The target is a putative transcriptional regulatory protein from Bradyrhizobium.

Here is its sequence: MIEGELRRRFREEFDFTMPRFDVLAQLDREPSGLVLGELPKRLMVSAGNLTPIVDRLVADGYITRTASNLDRRVQIVCMTVEGRKTFRRMAKSHGAWLAELLADFPADRFDGLIGELDDLKGAVRDALQKP

And here is the starting minibinder, 94 residues long: SGEAEERRRLFVRQLAVYVALQSLELDLMTARARGNPELEDLAREEAGVFRANLEGELIYAEDEGYDRSRVNEFRARGSEIYREVLERIERARR

The two are predicted to dock like this:
Amino acid sequence: MIEGELRRRFREEFDFTMPRFDVLAQLDREPSGLVLGELPKRLMVSAGNLTPIVDRLVADGYITRTASNLDRRVQIVCMTVEGRKTFRRMAKSHGAWLAELLADFPADRFDGLIGELDDLKGAVRDALQKP
Amino acid sequence: SGEAEERRRLFVRQLAVYVALQSLELDLMTARARGNPELEDLAREEAGVFRANLEGELIYAEDEGYDRSRVNEFRARGSEIYREVLERIERARR
Repeated sequence: MIEGELRRRFREEFDFTMPRFDVLAQLDREPSGLVLGELPKRLMVSAGNLTPIVDRLVADGYITRTASNLDRRVQIVCMTVEGRKTFRRMAKSHGAWLAELLADFPADRFDGLIGELDDLKGAVRDALQKP
Repeated sequence: SGEAEERRRLFVRQLAVYVALQSLELDLMTARARGNPELEDLAREEAGVFRANLEGELIYAEDEGYDRSRVNEFRARGSEIYREVLERIERARR
């Protein structure tokens, strides 16, 4: 599977997990930081599943977690300079891997393949709706 | 240049194939899960991995100067697929 290969390469080259990468991606879009409580909503995961991921990213120096000056019970998460630098390097490698995995497939066949995959998905969904 | 434009067009197609394949696989995994907690957890995990992988590809595309509107279209599609997986799992628990 393409996804399994991308996951394997990511773990092997960076010793990094996809859930941690996903958190950094959210923070990359929020240079000023994000209220920690917003991350579960953005990622559509439980807060309990997110806590160990955030703790690991803080411990590794990729993000900070600080109390808001306005309400000390509110935590702000923000990517560090080193965290953003590492994140961008990982993202660049990610694009290269997809292109590499598909490099030998004939370029002029992609549009046809996309159409056939869309048709197949429709057939599968129709079959799954039947009693 | 024409070389760069050709590479961008190819990557967009590669991305579309990736999204289509993962969408189909997630549909099958979600249908198989049908109330089985371990299989539901696996489907949620794989949907999350898909979203993260797609985001990595989209950031690469932005850094390479791809059209931001196209990138945002893929991002929205990926979010829809992910949300659909979660909603179908929740609906099946009833």

All the structures and binding effects are model predictions, so experiments could show something different.

Trial 1 makes three mutations in the binder, A16H, V49Q and R75S, and the variant is predicted to bind far less strongly than the parent sequence, our best design so far. V49, on the second helix, lies against target E3, R7 and M18, whereas the glutamine finds no stable partner. Nearby, binder R51 loses its salt bridge to target D22 and its hold on L43. Position 16 still touches target I114, and S75 drops a like-charge encounter with target R29. The loosened second helix may be responsible, but we can't blame any single mutation.

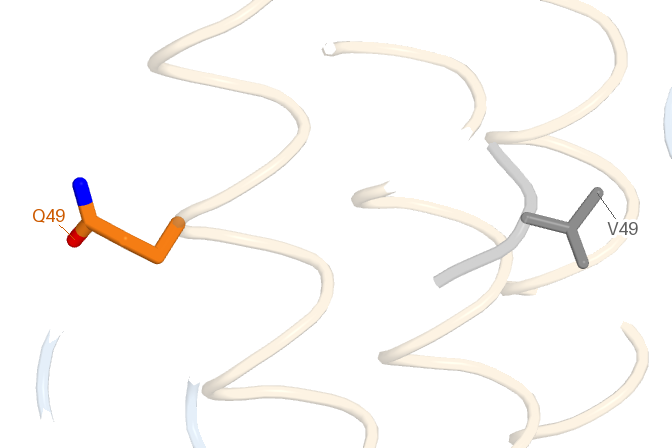
V49Q, with the old binder laid onto the new pose: old side chains are gray, new ones orange and target residues blue, though none is near enough to draw here. The close-ups each come from a single predicted structure, whose polar contacts are dashed; only those that persist from model to model count as bonds in the text.

In trial 2, the effect of Q14S and Q22Y, both on the first helix, is predicted to be weaker binding. Y22 adds a hydrogen bond to target E3. However, Q14 rests on target L102 and F110, and the shorter serine trades F110 for L98. Binder L10, F11 and R13 also lose some packing, which may outweigh the new bond.

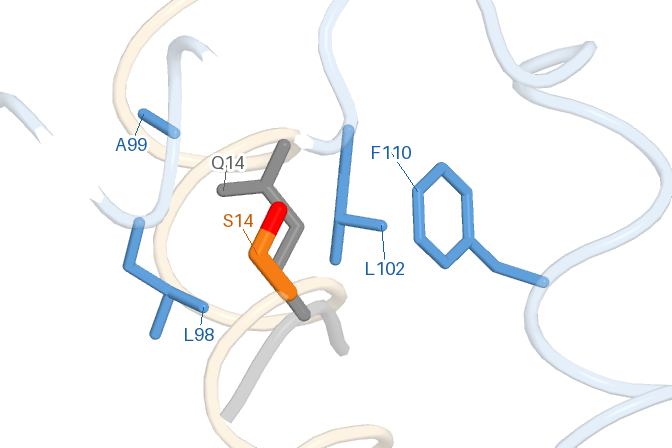
Q14S with target L98, A99, L102 and F110.

Trial 3 brings N53S, E57L and I59V to the second helix, and relative to the parent sequence they strengthen the predicted association. S53 gives up asparagine's packing, but keeps the hydrogen bond to target H94 and adds one to E3. L57 loses glutamate's bond to H94 while still lying against H94 and L98, a partly greasy spot that plausibly prefers an uncharged side chain. V59 covers target F87, R88 and A91, just as isoleucine does. We carry all three forward.

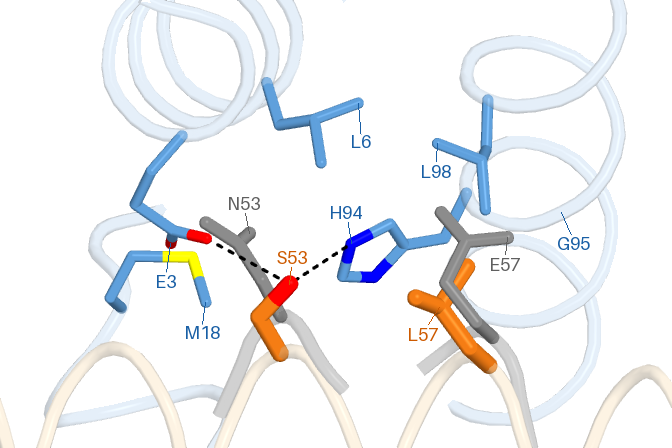
N53S and E57L with target E3, L6, M18, H94, G95 and L98.

If you make Q14S, S53H and L57Q in this binder, as trial 4 does, predicted binding drops sharply. S14 again lets go of target F110. H53 reaches target L6 and M18 but forfeits the hydrogen bond to E3. Q57 bonds to the backbone of target H94, yet puts a polar group back beside L98, and binder F11 slips off that same leucine. Disturbing this hydrophobic patch may cost more than the new contacts repay.

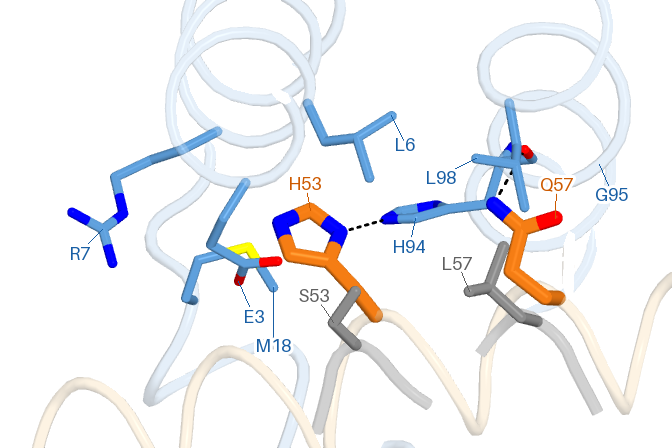
S53H and L57Q with target E3, L6, R7, M18, H94, G95 and L98.

Trial 5 gives us the A20P, L21I and E25I variant, which is modelled to associate with the target about as readily as the parent sequence, so we keep the parent. Positions 20 and 21 both stay on target L117, while I25 loses glutamate's contact with target M1. Proline usually strains a helix, and the contacts don't tell us why it is tolerated here.

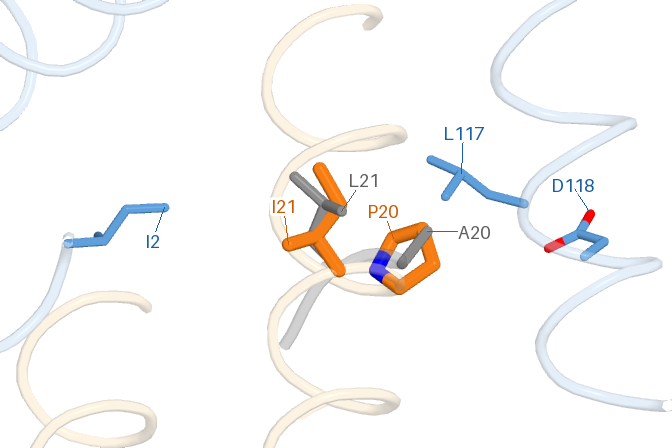
A20P and L21I with target I2, L117 and D118.

For trial 6 we assess L24K, D63N and E84R, and the predicted binding is weaker than the parent's. L24 sits against target L120, K121 and V124; lysine keeps only L120. N63 turns a salt bridge with target R88 into a hydrogen bond. R84, on the third helix, loses the bridge to target R125, as does binder D27. Each mutation makes the binder more positive opposite a basic surface, which is probably unwelcome.

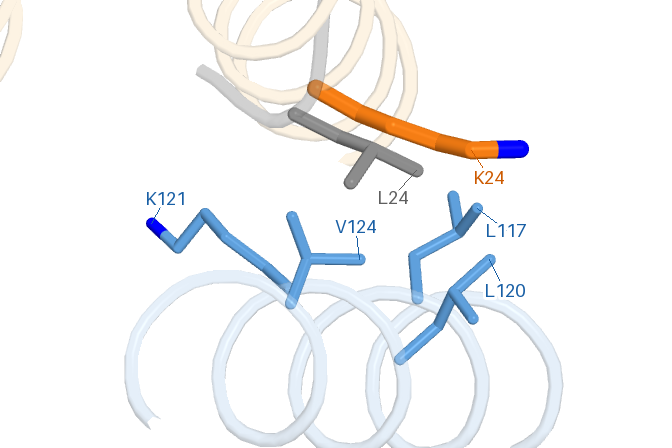
L24K with target L117, L120, K121 and V124.

With L10F, L57M and R75Q in trial 7, binding is expected to get neither stronger nor weaker, and the parent stays. F10 lies on target A107 and F110, and M57 on target H94 and L98, just as the leucines do. Both sites seem to accept another hydrophobic residue. Q75 removes a positive charge near target R29 but only grazes it.

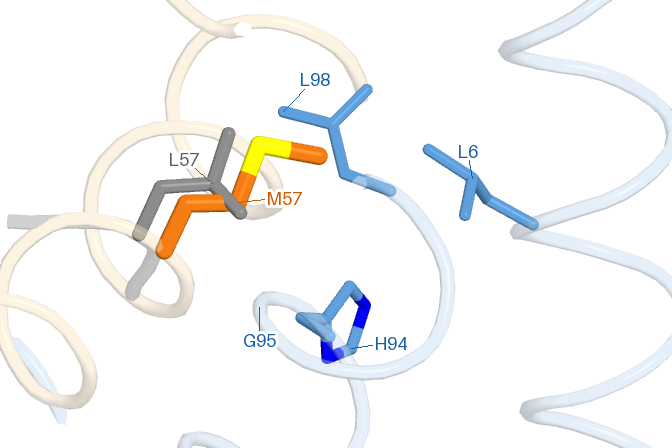
L57M with target L6, H94, G95 and L98.

In trial 8, L15P, Y18F and Y82F greatly weaken the computed association. Both tyrosines lose their hydroxyl groups. F18 gives up a hydrogen bond to target E3 and packing on I2, and F82 gives up a bond to the backbone of target L43. L15 only brushes target L98, but proline there could distort the first helix, and binder F11 does come off L98. Any of these could contribute.

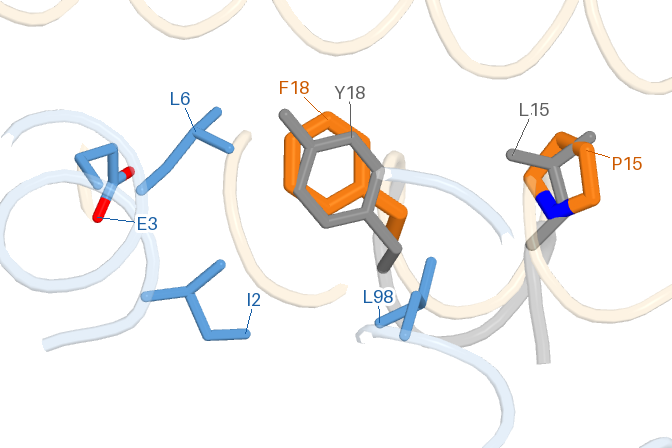
Y18F and L15P with target I2, E3, L6 and L98.

Make F11L, Q14L and R75Q, as in trial 9, and predicted binding goes down. The F11 ring covers target G95 and L98, while the smaller leucine holds on to nothing. L14 picks up target L98 but leaves F110, as serine does. Since R75Q also appears in a neutral variant, I would suspect the two first-helix mutations.

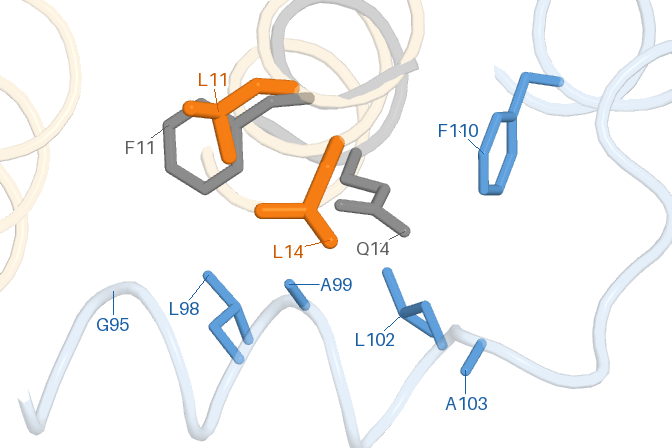
Q14L and F11L with target G95, L98, A99, L102, A103 and F110.

Trial 10 combines R13M, E25R and D27P, and this variant is expected to associate less readily than the parent sequence. M13 keeps target F110 but cannot form arginine's salt bridge with D111. R25 leaves target M1 and scarcely meets E3. P27 loses the salt bridge to target R125, and binder S23 its hydrogen bond to target K121. Broken charge pairs are a plausible cause, as is helix strain from the proline.

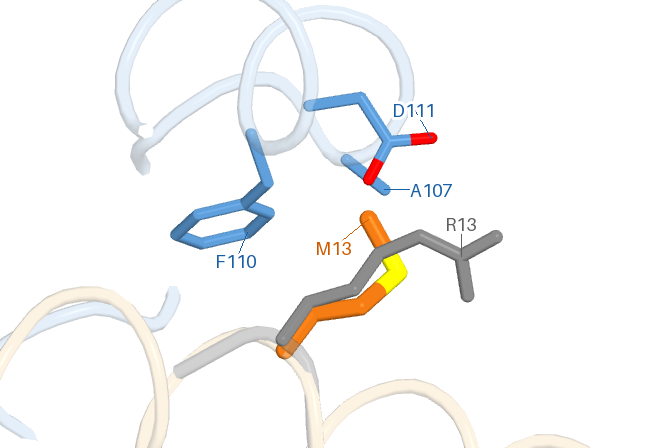
R13M with target A107, F110 and D111.

Trial 11 assesses L24Y, L28F and V49A, and the variant is predicted to bind about as strongly as the parent, which we keep. Y24 retains only target L120, and F28 loses a faint touch on V124. A49 still meets target E3, R7 and M18, so valine's bulk seems dispensable. Notice that tyrosine at 24 sheds the same contacts as lysine, which suggests that those losses alone don't explain trial 6.

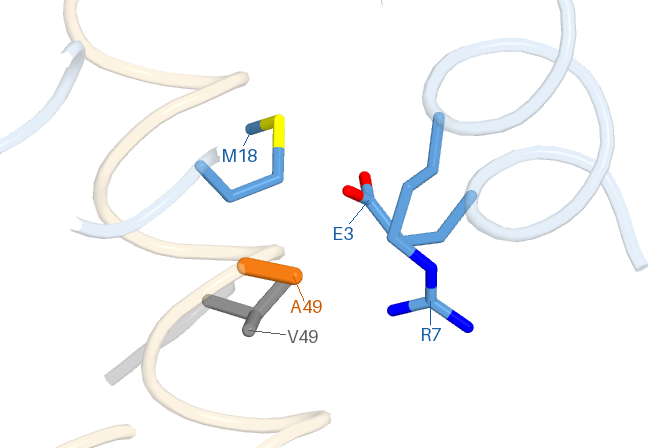
V49A with target E3, R7 and M18.

The effect of V17L and V49Q, in trial 12, is predicted to be stronger binding. L17 keeps valine's contacts with target F110, L113 and I114 and extends to L102, reaching further across this hydrophobic cluster. Q49 now hydrogen-bonds to target R7 and lies against M18. The same glutamine has no partner in trial 1, so its behavior appears to depend on the surrounding residues. Both mutations join the parent sequence.

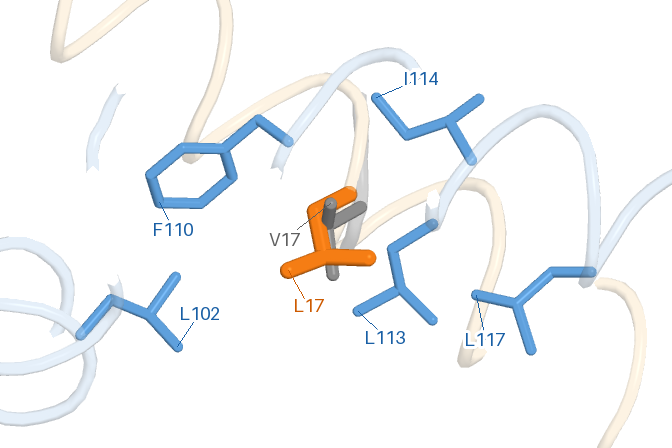
V17L with target L102, F110, L113, I114 and L117.

Relative to that parent, L17I, A52L and L57F in trial 13 weaken the predicted association by a wide margin. I17 no longer reaches target L102. On the second helix, L52 adds target M18 to its contact with D22, and F57 adds L6. Meanwhile binder Y18 comes off target L6, and binder E55 off target A25. The bigger side chains may be crowding the interface and displacing their neighbors.

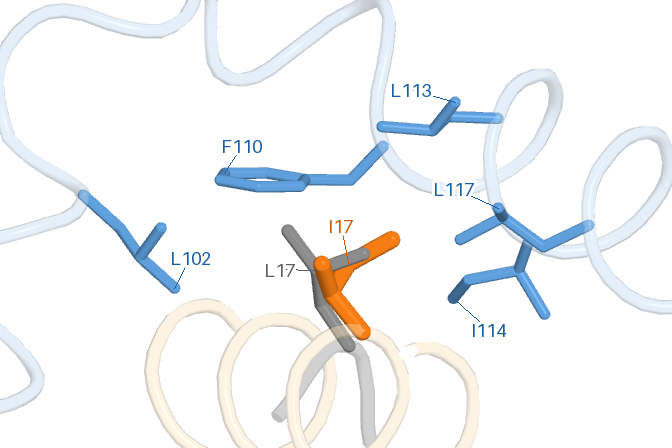
L17I with target L102, F110, L113, I114 and L117.

If you make A16H, E64N and R75S, as in trial 14, predicted binding goes up. H16 settles against target I114, which alanine now hardly reaches. Position 64 has no lasting target contact either way. S75 replaces a like-charge encounter with a hydrogen bond to target R29, and binder E55 gains a salt bridge to that arginine. Removing the charge isn't enough in the R75Q variants, so these new bonds may matter. All three go forward, even though A16H and R75S fare badly in the different company of trial 1.

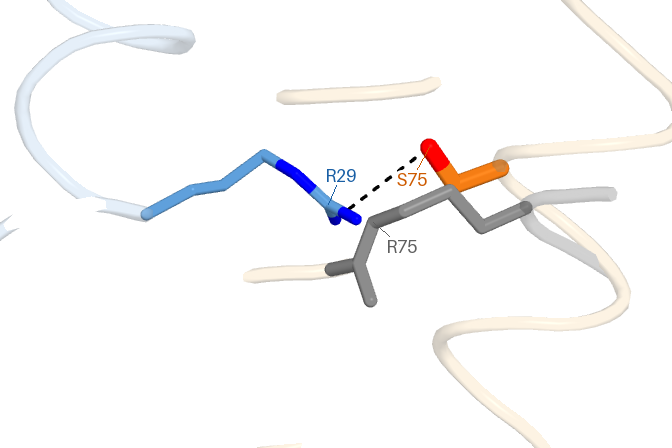
R75S with target R29.

In trial 15, the L17V and L21I variant is modelled to associate as readily as the parent sequence, and we leave the parent unchanged. I21 stays on target L117, and V17 gives up target L102 with no evident penalty. That is a reason for caution: the L102 contact alone probably explains neither the gain in trial 12 nor the drop in trial 13.

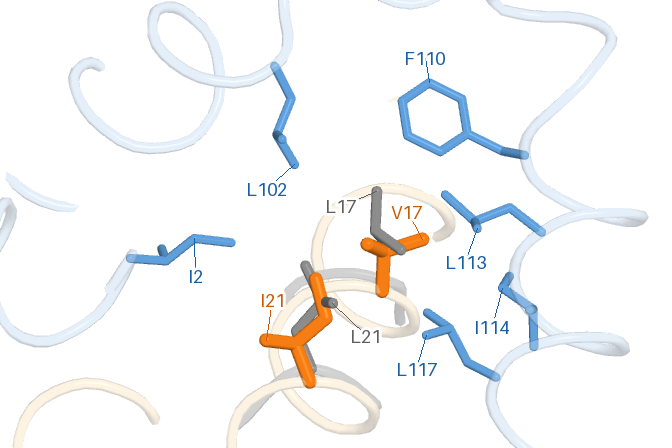
L17V and L21I with target I2, L102, F110, L113, I114 and L117.

Trial 16 assesses V59L and S75F, and the variant is predicted to bind much less strongly than the parent. L59 keeps target R88 and A91 but loses F87, which both valine and isoleucine reach, so branching close to the backbone may suit this site. F75 lies against target R29 without serine's hydrogen bond, and binder R83 comes off target M44. We can't separate the two effects.

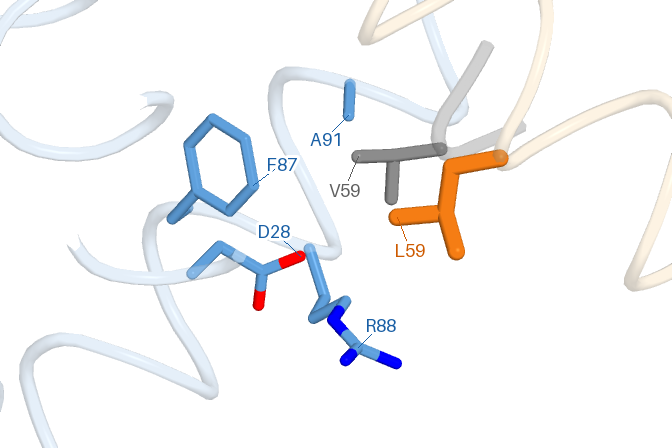
V59L with target D28, F87, R88 and A91.

So the best design comes from trial 14, carrying A16H, V17L, V49Q, N53S, E57L, I59V, E64N and R75S. It is predicted to bind far better than the starting design, with a confidently modelled interface.

Here is its sequence: SGEAEERRRLFVRQLHLYVALQSLELDLMTARARGNPELEDLAREEAGQFRASLEGLLVYAEDNGYDRSRVNEFSARGSEIYREVLERIERARR

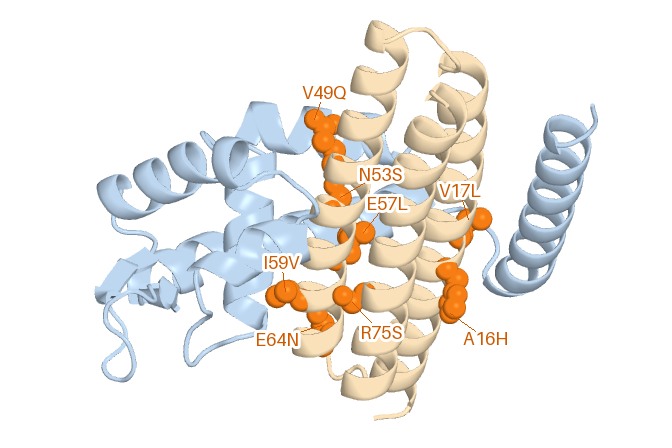
The whole final complex, with the target pale blue, the binder pale orange and the side chains that differ from the start as orange spheres.

What does this target want from a binder? Remembering that the mutations come in groups, the predictions favor a largely hydrophobic first helix: F11 against target G95 and L98, leucine or valine at 17 against target F110, L113 and I114, and leucine or isoleucine at 21 against target L117. Q14 and Y18 are worth keeping. On the second helix, they favor small residues at 52 and 53, leucine or methionine at 57 against target H94 and L98, and valine at 59 against target F87.

Around that core, they favor matched polar partners: binder R13 with target D111, R51 with target D22, D63 with target R88, D27 and E84 with target R125, Q49 with target R7, and E55 and S75 with target R29. They argue against adding positive charge opposite the target's basic residues, stripping the tyrosine hydroxyls, placing proline at 15 or 27, and crowding the second helix with bulky side chains.